Side-chain replacements in an antibody Fv against a DUF305 protein

The target is a DUF305 domain-containing protein from Alphaproteobacteria, possibly a single domain of it. The site is a mostly helical surface where charged side chains surround small hydrophobic patches. All structures were modelled, and computation rather than experiment decided whether a change strengthened, weakened or maintained binding.

Target sequence: MKAIAILAASAAMFAAPALAQQSGAQQQGPASMQHGQMAKQDYMKGMQDMHQKMMSANDADPDRAWALKMIEHHRGGIAMSDAVLKHGDDVEAKQMAQKSAEMQRKEIAELQAWLDKHGGRTPKP

Starting Fv: VH: DVQLQESGPGLVKPSQSLSLTCSVTGYSDDNVELWNWIRQFPGNKLEWMGYIYLSGFRRYNPSLKNRVSITRDTSKNQFFLKLNSVTAEDTARYYCTREDIYIFYWGQGTLVTVSA VL: DIVMTQSQKFMSTSVGDRVSITCKASQNIGSFLAWYQQKPGQSPKLLIYSASNRHTGVPDRFTGSGSGTDFTLTINNMKSEDLADYFCQQYFDFPYTFGAGTKLELK

Modelled complex:
Amino acid sequence: MKAIAILAASAAMFAAPALAQQSGAQQQGPASMQHGQMAKQDYMKGMQDMHQKMMSANDADPDRAWALKMIEHHRGGIAMSDAVLKHGDDVEAKQMAQKSAEMQRKEIAELQAWLDKHGGRTPKP
Amino acid sequence: DVQLQESGPGLVKPSQSLSLTCSVTGYSDDNVELWNWIRQFPGNKLEWMGYIYLSGFRRYNPSLKNRVSITRDTSKNQFFLKLNSVTAEDTARYYCTREDIYIFYWGQGTLVTVSA
Amino acid sequence: DIVMTQSQKFMSTSVGDRVSITCKASQNIGSFLAWYQQKPGQSPKLLIYSASNRHTGVPDRFTGSGSGTDFTLTINNMKSEDLADYFCQQYFDFPYTFGAGTKLELK
Repeated sequence: MKAIAILAASAAMFAAPALAQQSGAQQQGPASMQHGQMAKQDYMKGMQDMHQKMMSANDADPDRAWALKMIEHHRGGIAMSDAVLKHGDDVEAKQMAQKSAEMQRKEIAELQAWLDKHGGRTPKP
Repeated sequence: DVQLQESGPGLVKPSQSLSLTCSVTGYSDDNVELWNWIRQFPGNKLEWMGYIYLSGFRRYNPSLKNRVSITRDTSKNQFFLKLNSVTAEDTARYYCTREDIYIFYWGQGTLVTVSA
Repeated sequence: DIVMTQSQKFMSTSVGDRVSITCKASQNIGSFLAWYQQKPGQSPKLLIYSASNRHTGVPDRFTGSGSGTDFTLTINNMKSEDLADYFCQQYFDFPYTFGAGTKLELK
């Protein structure tokens, strides 16, 4: 848990430069509107999938339950990073999303390795 | 089961471009997976060439000095390697891989020889 | 780039022996280390991930140990089917890098 909680702080650290510009404001043509709509759909799908998977990631051991849920939380975070990497146009926002996704992948690997030594990855409700 | 199959010309002339296709079967998209190209030189040395995400985002090995391009056709479950300005030093067995949180699933590899 | 060094290019061994293959990283990579086995004409096969976790189906005579910069793959009770090339690979940072390999040979 505590190592995963650092993710939220890391996202705030990357947002600190606040150099995100209104890069899309001057490009509000048909293609820009399509990317905005597609991004909203990708965010919604990622959030809904994450919610369902976190709700079903149950275990009688609270340490295992936390690890199982955080893996699904991070998969959802990566999906949202992928959406901005696919549809966004601001270099700094994309850089923050890439670094966030890479960090979450490493944390998933650590959680999985811990689960593999503590009863496996299959939930035991 | 996900299966990976590399295809493309086995012989390429120097200064031309090497183009390979990775065809994927048994696949469903997953946002955490990376799709890599890795090559193995004569003498067994392995070199990671780059990856592509589902989103289309790419990362390349700097050692390839911008000669490499990885692209994807999601409608056909294929991704592609293009390597420009090849020399004999690019002769290798080229693998495509699916990577699931640092667990690599390898194709069989395809030998590409760069020769006049 | 993180350089992965396997100092022994060849190792002579006998069936039944305990064999240890080493790998050194040029910087601390924590436990972000994998071991692969490759037989002639085949793709690399994953043996160990996260430095010490056996991949599914890998016999328990294969063990991985170490963290940080120094890593070891140990084969207890070596069998003839274990004659292969063995590679370490770091996945701590891009580019992913591999050791040059260690080839096990019969004495």

Numbering runs sequentially along each chain, not by an antibody scheme. Binder residues are marked heavy or light, and unmarked residues belong to the target. Each mutant was compared with its parent, the best design up to that point.

In the starting model, the heavy chain lay against R75, I78, L85, E102 and R105, among others, while the light chain reached K106, E110, D116 and K117.

1. Light S52T left predicted affinity about the same. In CDR-L2, threonine made the same hydrogen bond to K117 as serine, and its extra methyl group brought no evident benefit. The starting design remained the parent.

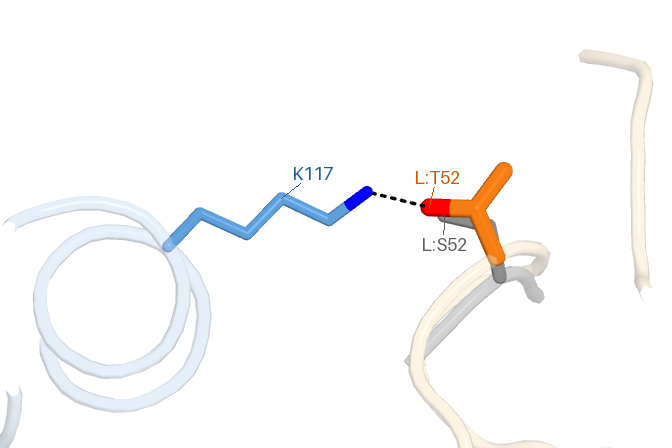
Light S52T is shown with target K117, with the old side chain in gray, the new one in orange and the target in blue. Here and below, any dashes link polar atoms that lie close in one sampled model; the text counts only contacts that most of the models share.

2. Light G30R ranked higher. The glycine in CDR-L1 had no consistent contact with the target, whereas arginine formed a salt bridge with E110. A long, positive side chain able to reach this carboxylate probably explained the gain. This mutant became the parent.

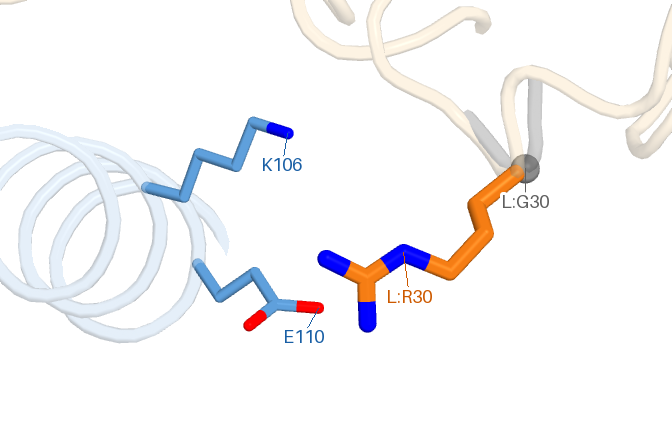
Light G30R is shown with target K106 and E110.

3. Heavy F57H + light Y96Q came out far behind in the prediction. Heavy F57, in CDR-H2, had rested against L85 and Q98, while light Y96, in CDR-L3, had no stable contact. The mutant could not be placed reliably on the target, so its contacts offered no explanation. A smaller, more polar ring may have suited L85 poorly, but either replacement could have been responsible. Neither was kept.

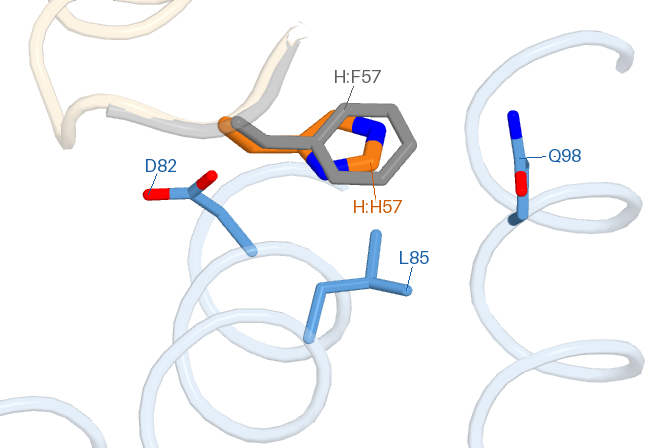
Heavy F57H is shown with target D82, L85 and Q98.

4. Heavy F57Y was computed to be roughly neutral. Tyrosine lay against L85 and Q98 as phenylalanine had, suggesting that this patch accepted a six-membered aromatic ring with or without a hydroxyl. The parent was retained.

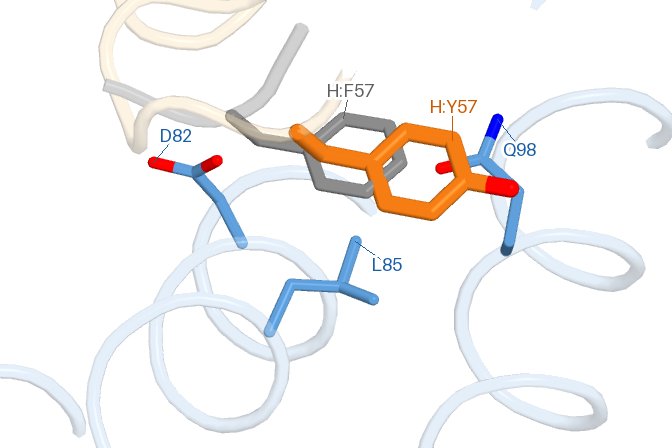
Heavy F57Y is shown with target D82, L85 and Q98.

5. With heavy V32Q + Y53T, predicted affinity rose. In CDR-H1, glutamine preserved valine's packing against R75 and I78 and added a hydrogen bond to the R75 backbone, although valine's backbone bond to R105 was absent. In CDR-H2, tyrosine had only grazed I78, D82 and R105, and threonine made no lasting contact. Glutamine's combination of nonpolar length and a polar tip may have helped, but removing the bulky tyrosine could also have mattered. Both replacements were carried forward.

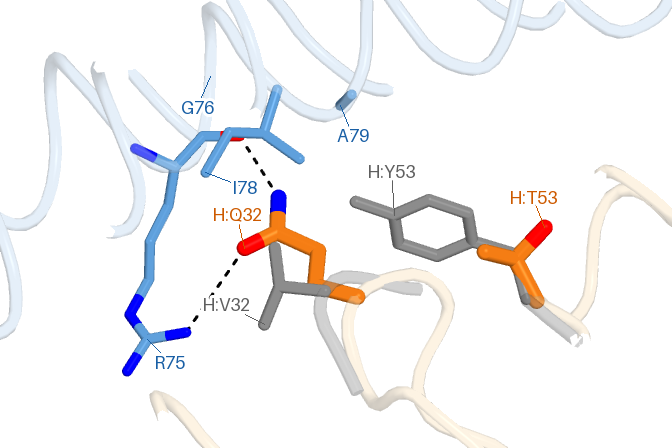
Heavy V32Q + Y53T is shown with target R75, G76, I78 and A79, the old binder laid onto the new pose.

6. Heavy I101F + Y102S ranked far higher. In CDR-H3, isoleucine had contacted R105, I108 and A109, and phenylalanine extended that coverage to R75 and Q112. Serine gave up tyrosine's packing on R105 and K106 and only brushed A109. The pose shifted: heavy Q32 gained a backbone bond to R105, heavy L34 settled against R105, and heavy Y51 hydrogen-bonded to E102, while light F92 lost its backbone bond to K106. A broad ring beside a small neighbor plausibly let the loop seat better, though their contributions were not separated. This became the new parent.

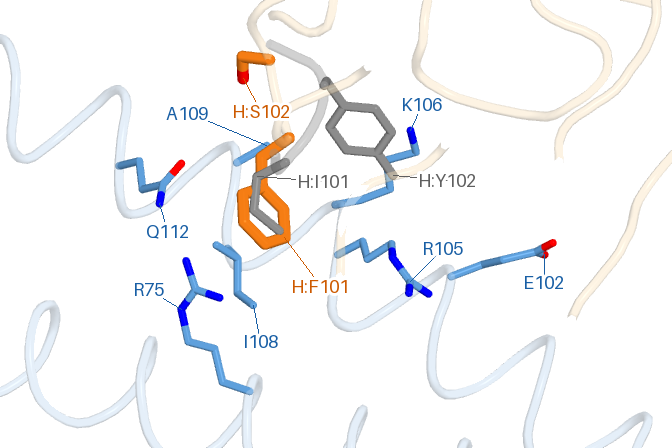
Heavy I101F + Y102S is shown with target R75, E102, R105, K106, I108, A109 and Q112.

7. Heavy F101L + light Y49H was expected to hurt binding. Leucine still met R105, I108 and A109 but no longer R75 or Q112, and heavy Q32 lost its hold on the R75 backbone and its packing there and on I78. The shorter histidine, in the light framework, failed to reproduce tyrosine's hydrogen bond to D116. Either loss of reach could have contributed, and the mutant was dropped.

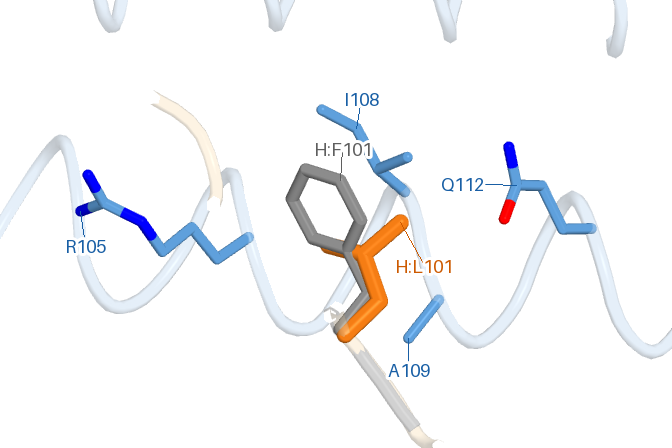
Heavy F101L is shown with target R105, I108, A109 and Q112, the old binder laid onto the new pose.

8. Light Y91L ranked level with the parent. The backbone hydrogen bond from this CDR-L3 position to K106 gave way to a marginal contact, and heavy E99 and light Y96 also let go of K106. Meanwhile, the light F92 backbone bonded to that lysine and light Y49 leaned on A113. K106 apparently could exchange partners at little cost. The parent stayed.

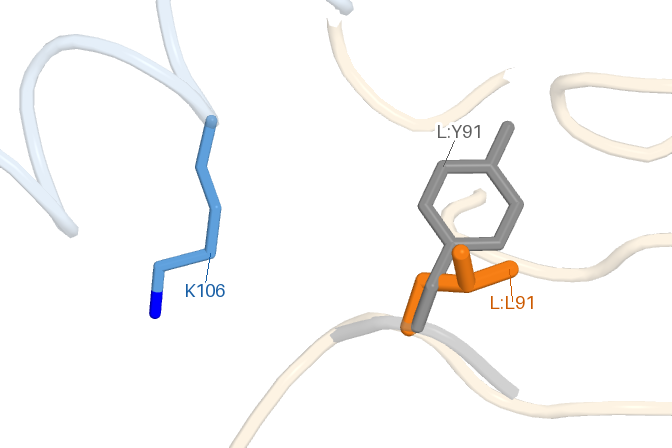
Light Y91L is shown with target K106.

9. Heavy D30F + light Y96F was computed to be unfavorable. Heavy D30, in CDR-H1, had formed a salt bridge with R75, and light Y96 now hydrogen-bonded to and lay against K106. Neither phenylalanine engaged the target consistently. K106 also lost heavy E99 and light Y91, gained light F92, and sat near the like charge of light R30. Removing polar partners from basic residues probably hurt, with the shares unresolved. Neither replacement was adopted.

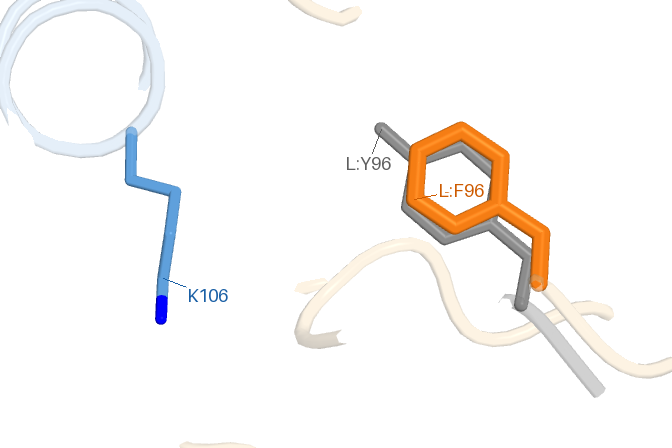
Light Y96F is shown with target K106.

10. Predicted affinity fell with heavy R59I. The CDR-H2 arginine had both packed against E102 and formed a salt bridge with it, whereas isoleucine scarcely reached Q98 or E102. Heavy Y51 also lost its hydrogen bonds to both. This single replacement suggested that the long, positive side chain supported a local polar network, and arginine was retained.

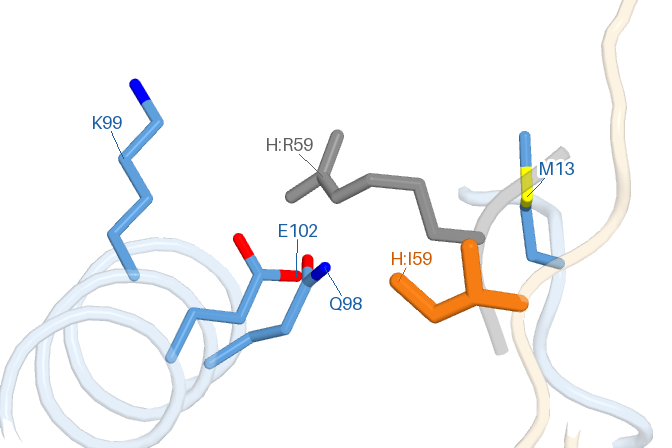
Heavy R59I is shown with target M13, Q98, K99 and E102.

11. Heavy G56R + F101L ranked lower. Arginine in CDR-H2 only skimmed L85, as glycine had. Leucine kept Q112 this time but again missed R75, and heavy Q32 again lost its packing on R75 and I78 and its bond to the R75 backbone. The repeated pattern hinted that the ring helped seat CDR-H1, although a cost from replacing glycine could not be excluded. The parent was unchanged.

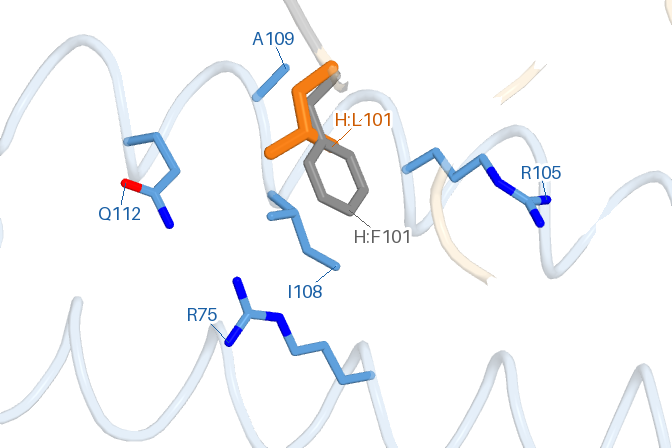
Heavy F101L is shown with target R75, R105, I108, A109 and Q112.

12. Heavy Y51N + G56P came out behind in the prediction. Tyrosine had hydrogen-bonded to Q98 and E102 and packed on the latter, but neither asparagine nor proline held a contact. Nearby, heavy F57 lost S81 and A97, and heavy R58 lost its backbone bond to Q98. Asparagine was probably too short, and proline may have distorted CDR-H2. Both were discarded.

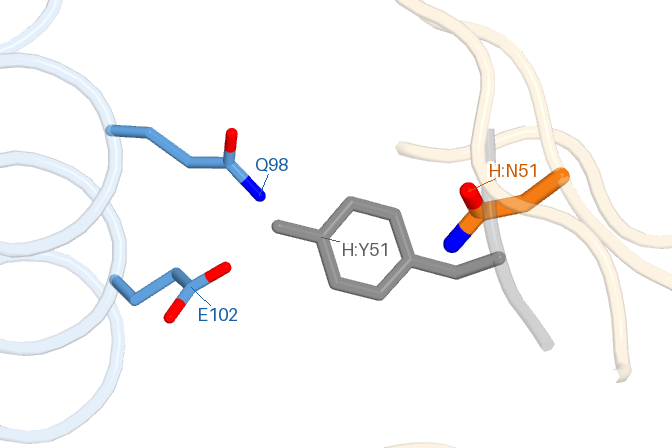
Heavy Y51N is shown with target Q98 and E102.

13. Heavy Q32V + F57Y lowered predicted affinity. Valine kept the packing on R75 and I78 and the backbone bond to R105, but lacked glutamine's hydrogen bonds to R75. Tyrosine gained a hydrogen bond to Q98 while losing S81 and A97, and heavy Y51 disengaged from Q98 and E102. The earlier neutrality of heavy F57Y pointed toward valine as the cause, but that test had used a different parent. The pair was not kept.

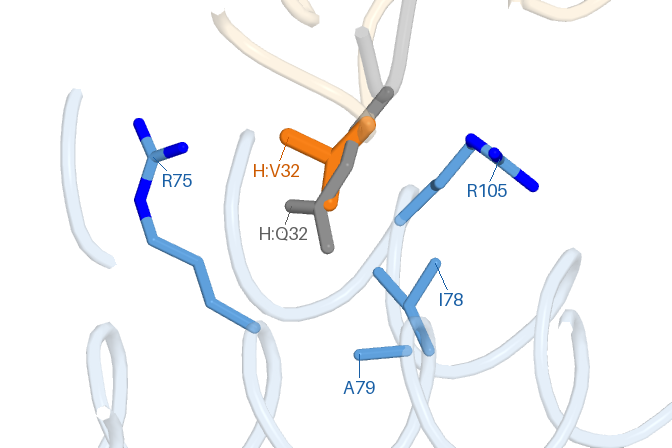
Heavy Q32V is shown with target R75, I78, A79 and R105.

14. Heavy T53Q + light S52I was expected to weaken binding. Threonine had barely met R105, while glutamine formed a hydrogen bond to D82. Isoleucine packed against K117 in place of serine's backbone bond. The pose moved, bringing heavy F57 against D82 and K86 and separating heavy Y51 from Q98 and E102. The new contacts apparently did not repay that rearrangement, so the parent stood.

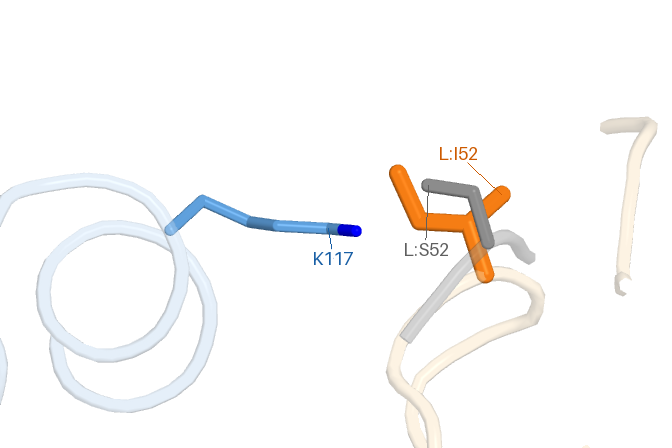
Light S52I is shown with target K117.

15. Heavy Q32V + F101I ranked below the parent. Valine again lacked the hydrogen bonds to R75, and isoleucine covered only I108 and A109. Heavy E99 lost its salt bridge to K106, while heavy N31 gained bonds to D82 and R105. The outcome supported the glutamine and phenylalanine as a pair without isolating either, and both were retained.

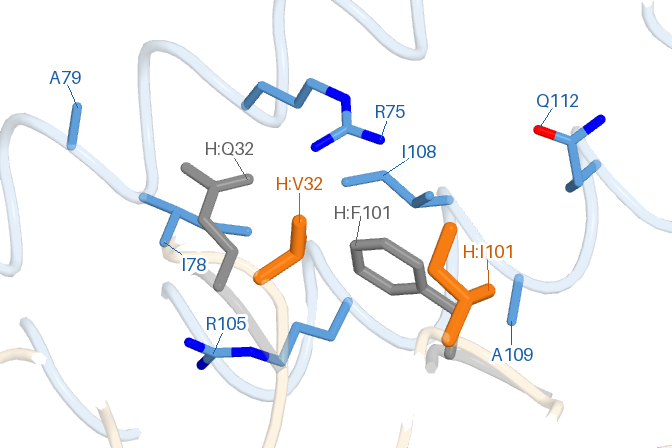
Heavy F101I + Q32V is shown with target R75, I78, A79, R105, I108, A109 and Q112.

The best design was mutant 6, carrying light G30R and heavy V32Q + Y53T + I101F + Y102S. It ranked far above the start, with a confidently predicted interface.

Final Fv: VH: DVQLQESGPGLVKPSQSLSLTCSVTGYSDDNQELWNWIRQFPGNKLEWMGYITLSGFRRYNPSLKNRVSITRDTSKNQFFLKLNSVTAEDTARYYCTREDFSIFYWGQGTLVTVSA VL: DIVMTQSQKFMSTSVGDRVSITCKASQNIRSFLAWYQQKPGQSPKLLIYSASNRHTGVPDRFTGSGSGTDFTLTINNMKSEDLADYFCQQYFDFPYTFGAGTKLELK

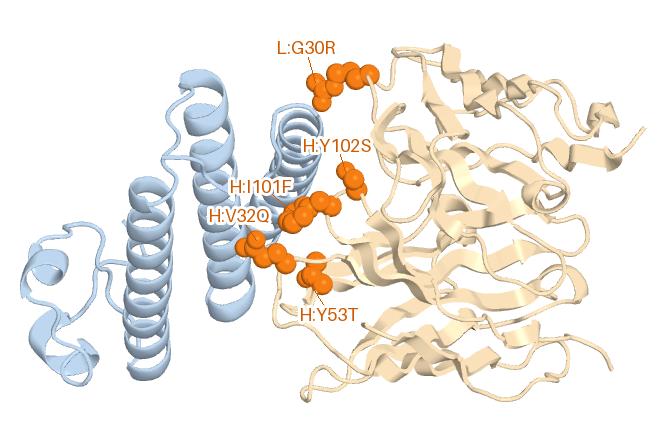
The final complex is shown with the target in pale blue, the binder in pale orange and side chains that differ from the start as orange spheres.

For this target, the predictions favored hydrophobic packing flanked by long polar side chains. Heavy F101 covered I108, A109 and the adjoining R75, R105 and Q112, with a small residue at heavy 102. Heavy Q32 and D30 supplied polar partners for R75, and an aromatic ring at heavy 57 covered L85 and Q98. The clearest single-replacement evidence favored arginine at light 30 for E110 and at heavy 59 for E102. Heavy Y51 reached Q98 and E102, and light Y49 reached D116. Light 52 tolerated serine or threonine, and light 91 tyrosine or leucine.

The predictions argued against losing the arginine at heavy 59. Less decisively, because the changes came in pairs, they disfavored an aliphatic residue at heavy 101, valine at heavy 32, histidine at heavy 57, replacing the glycine at heavy 56, and shortening or removing the polar groups that reached R75, E102 and D116.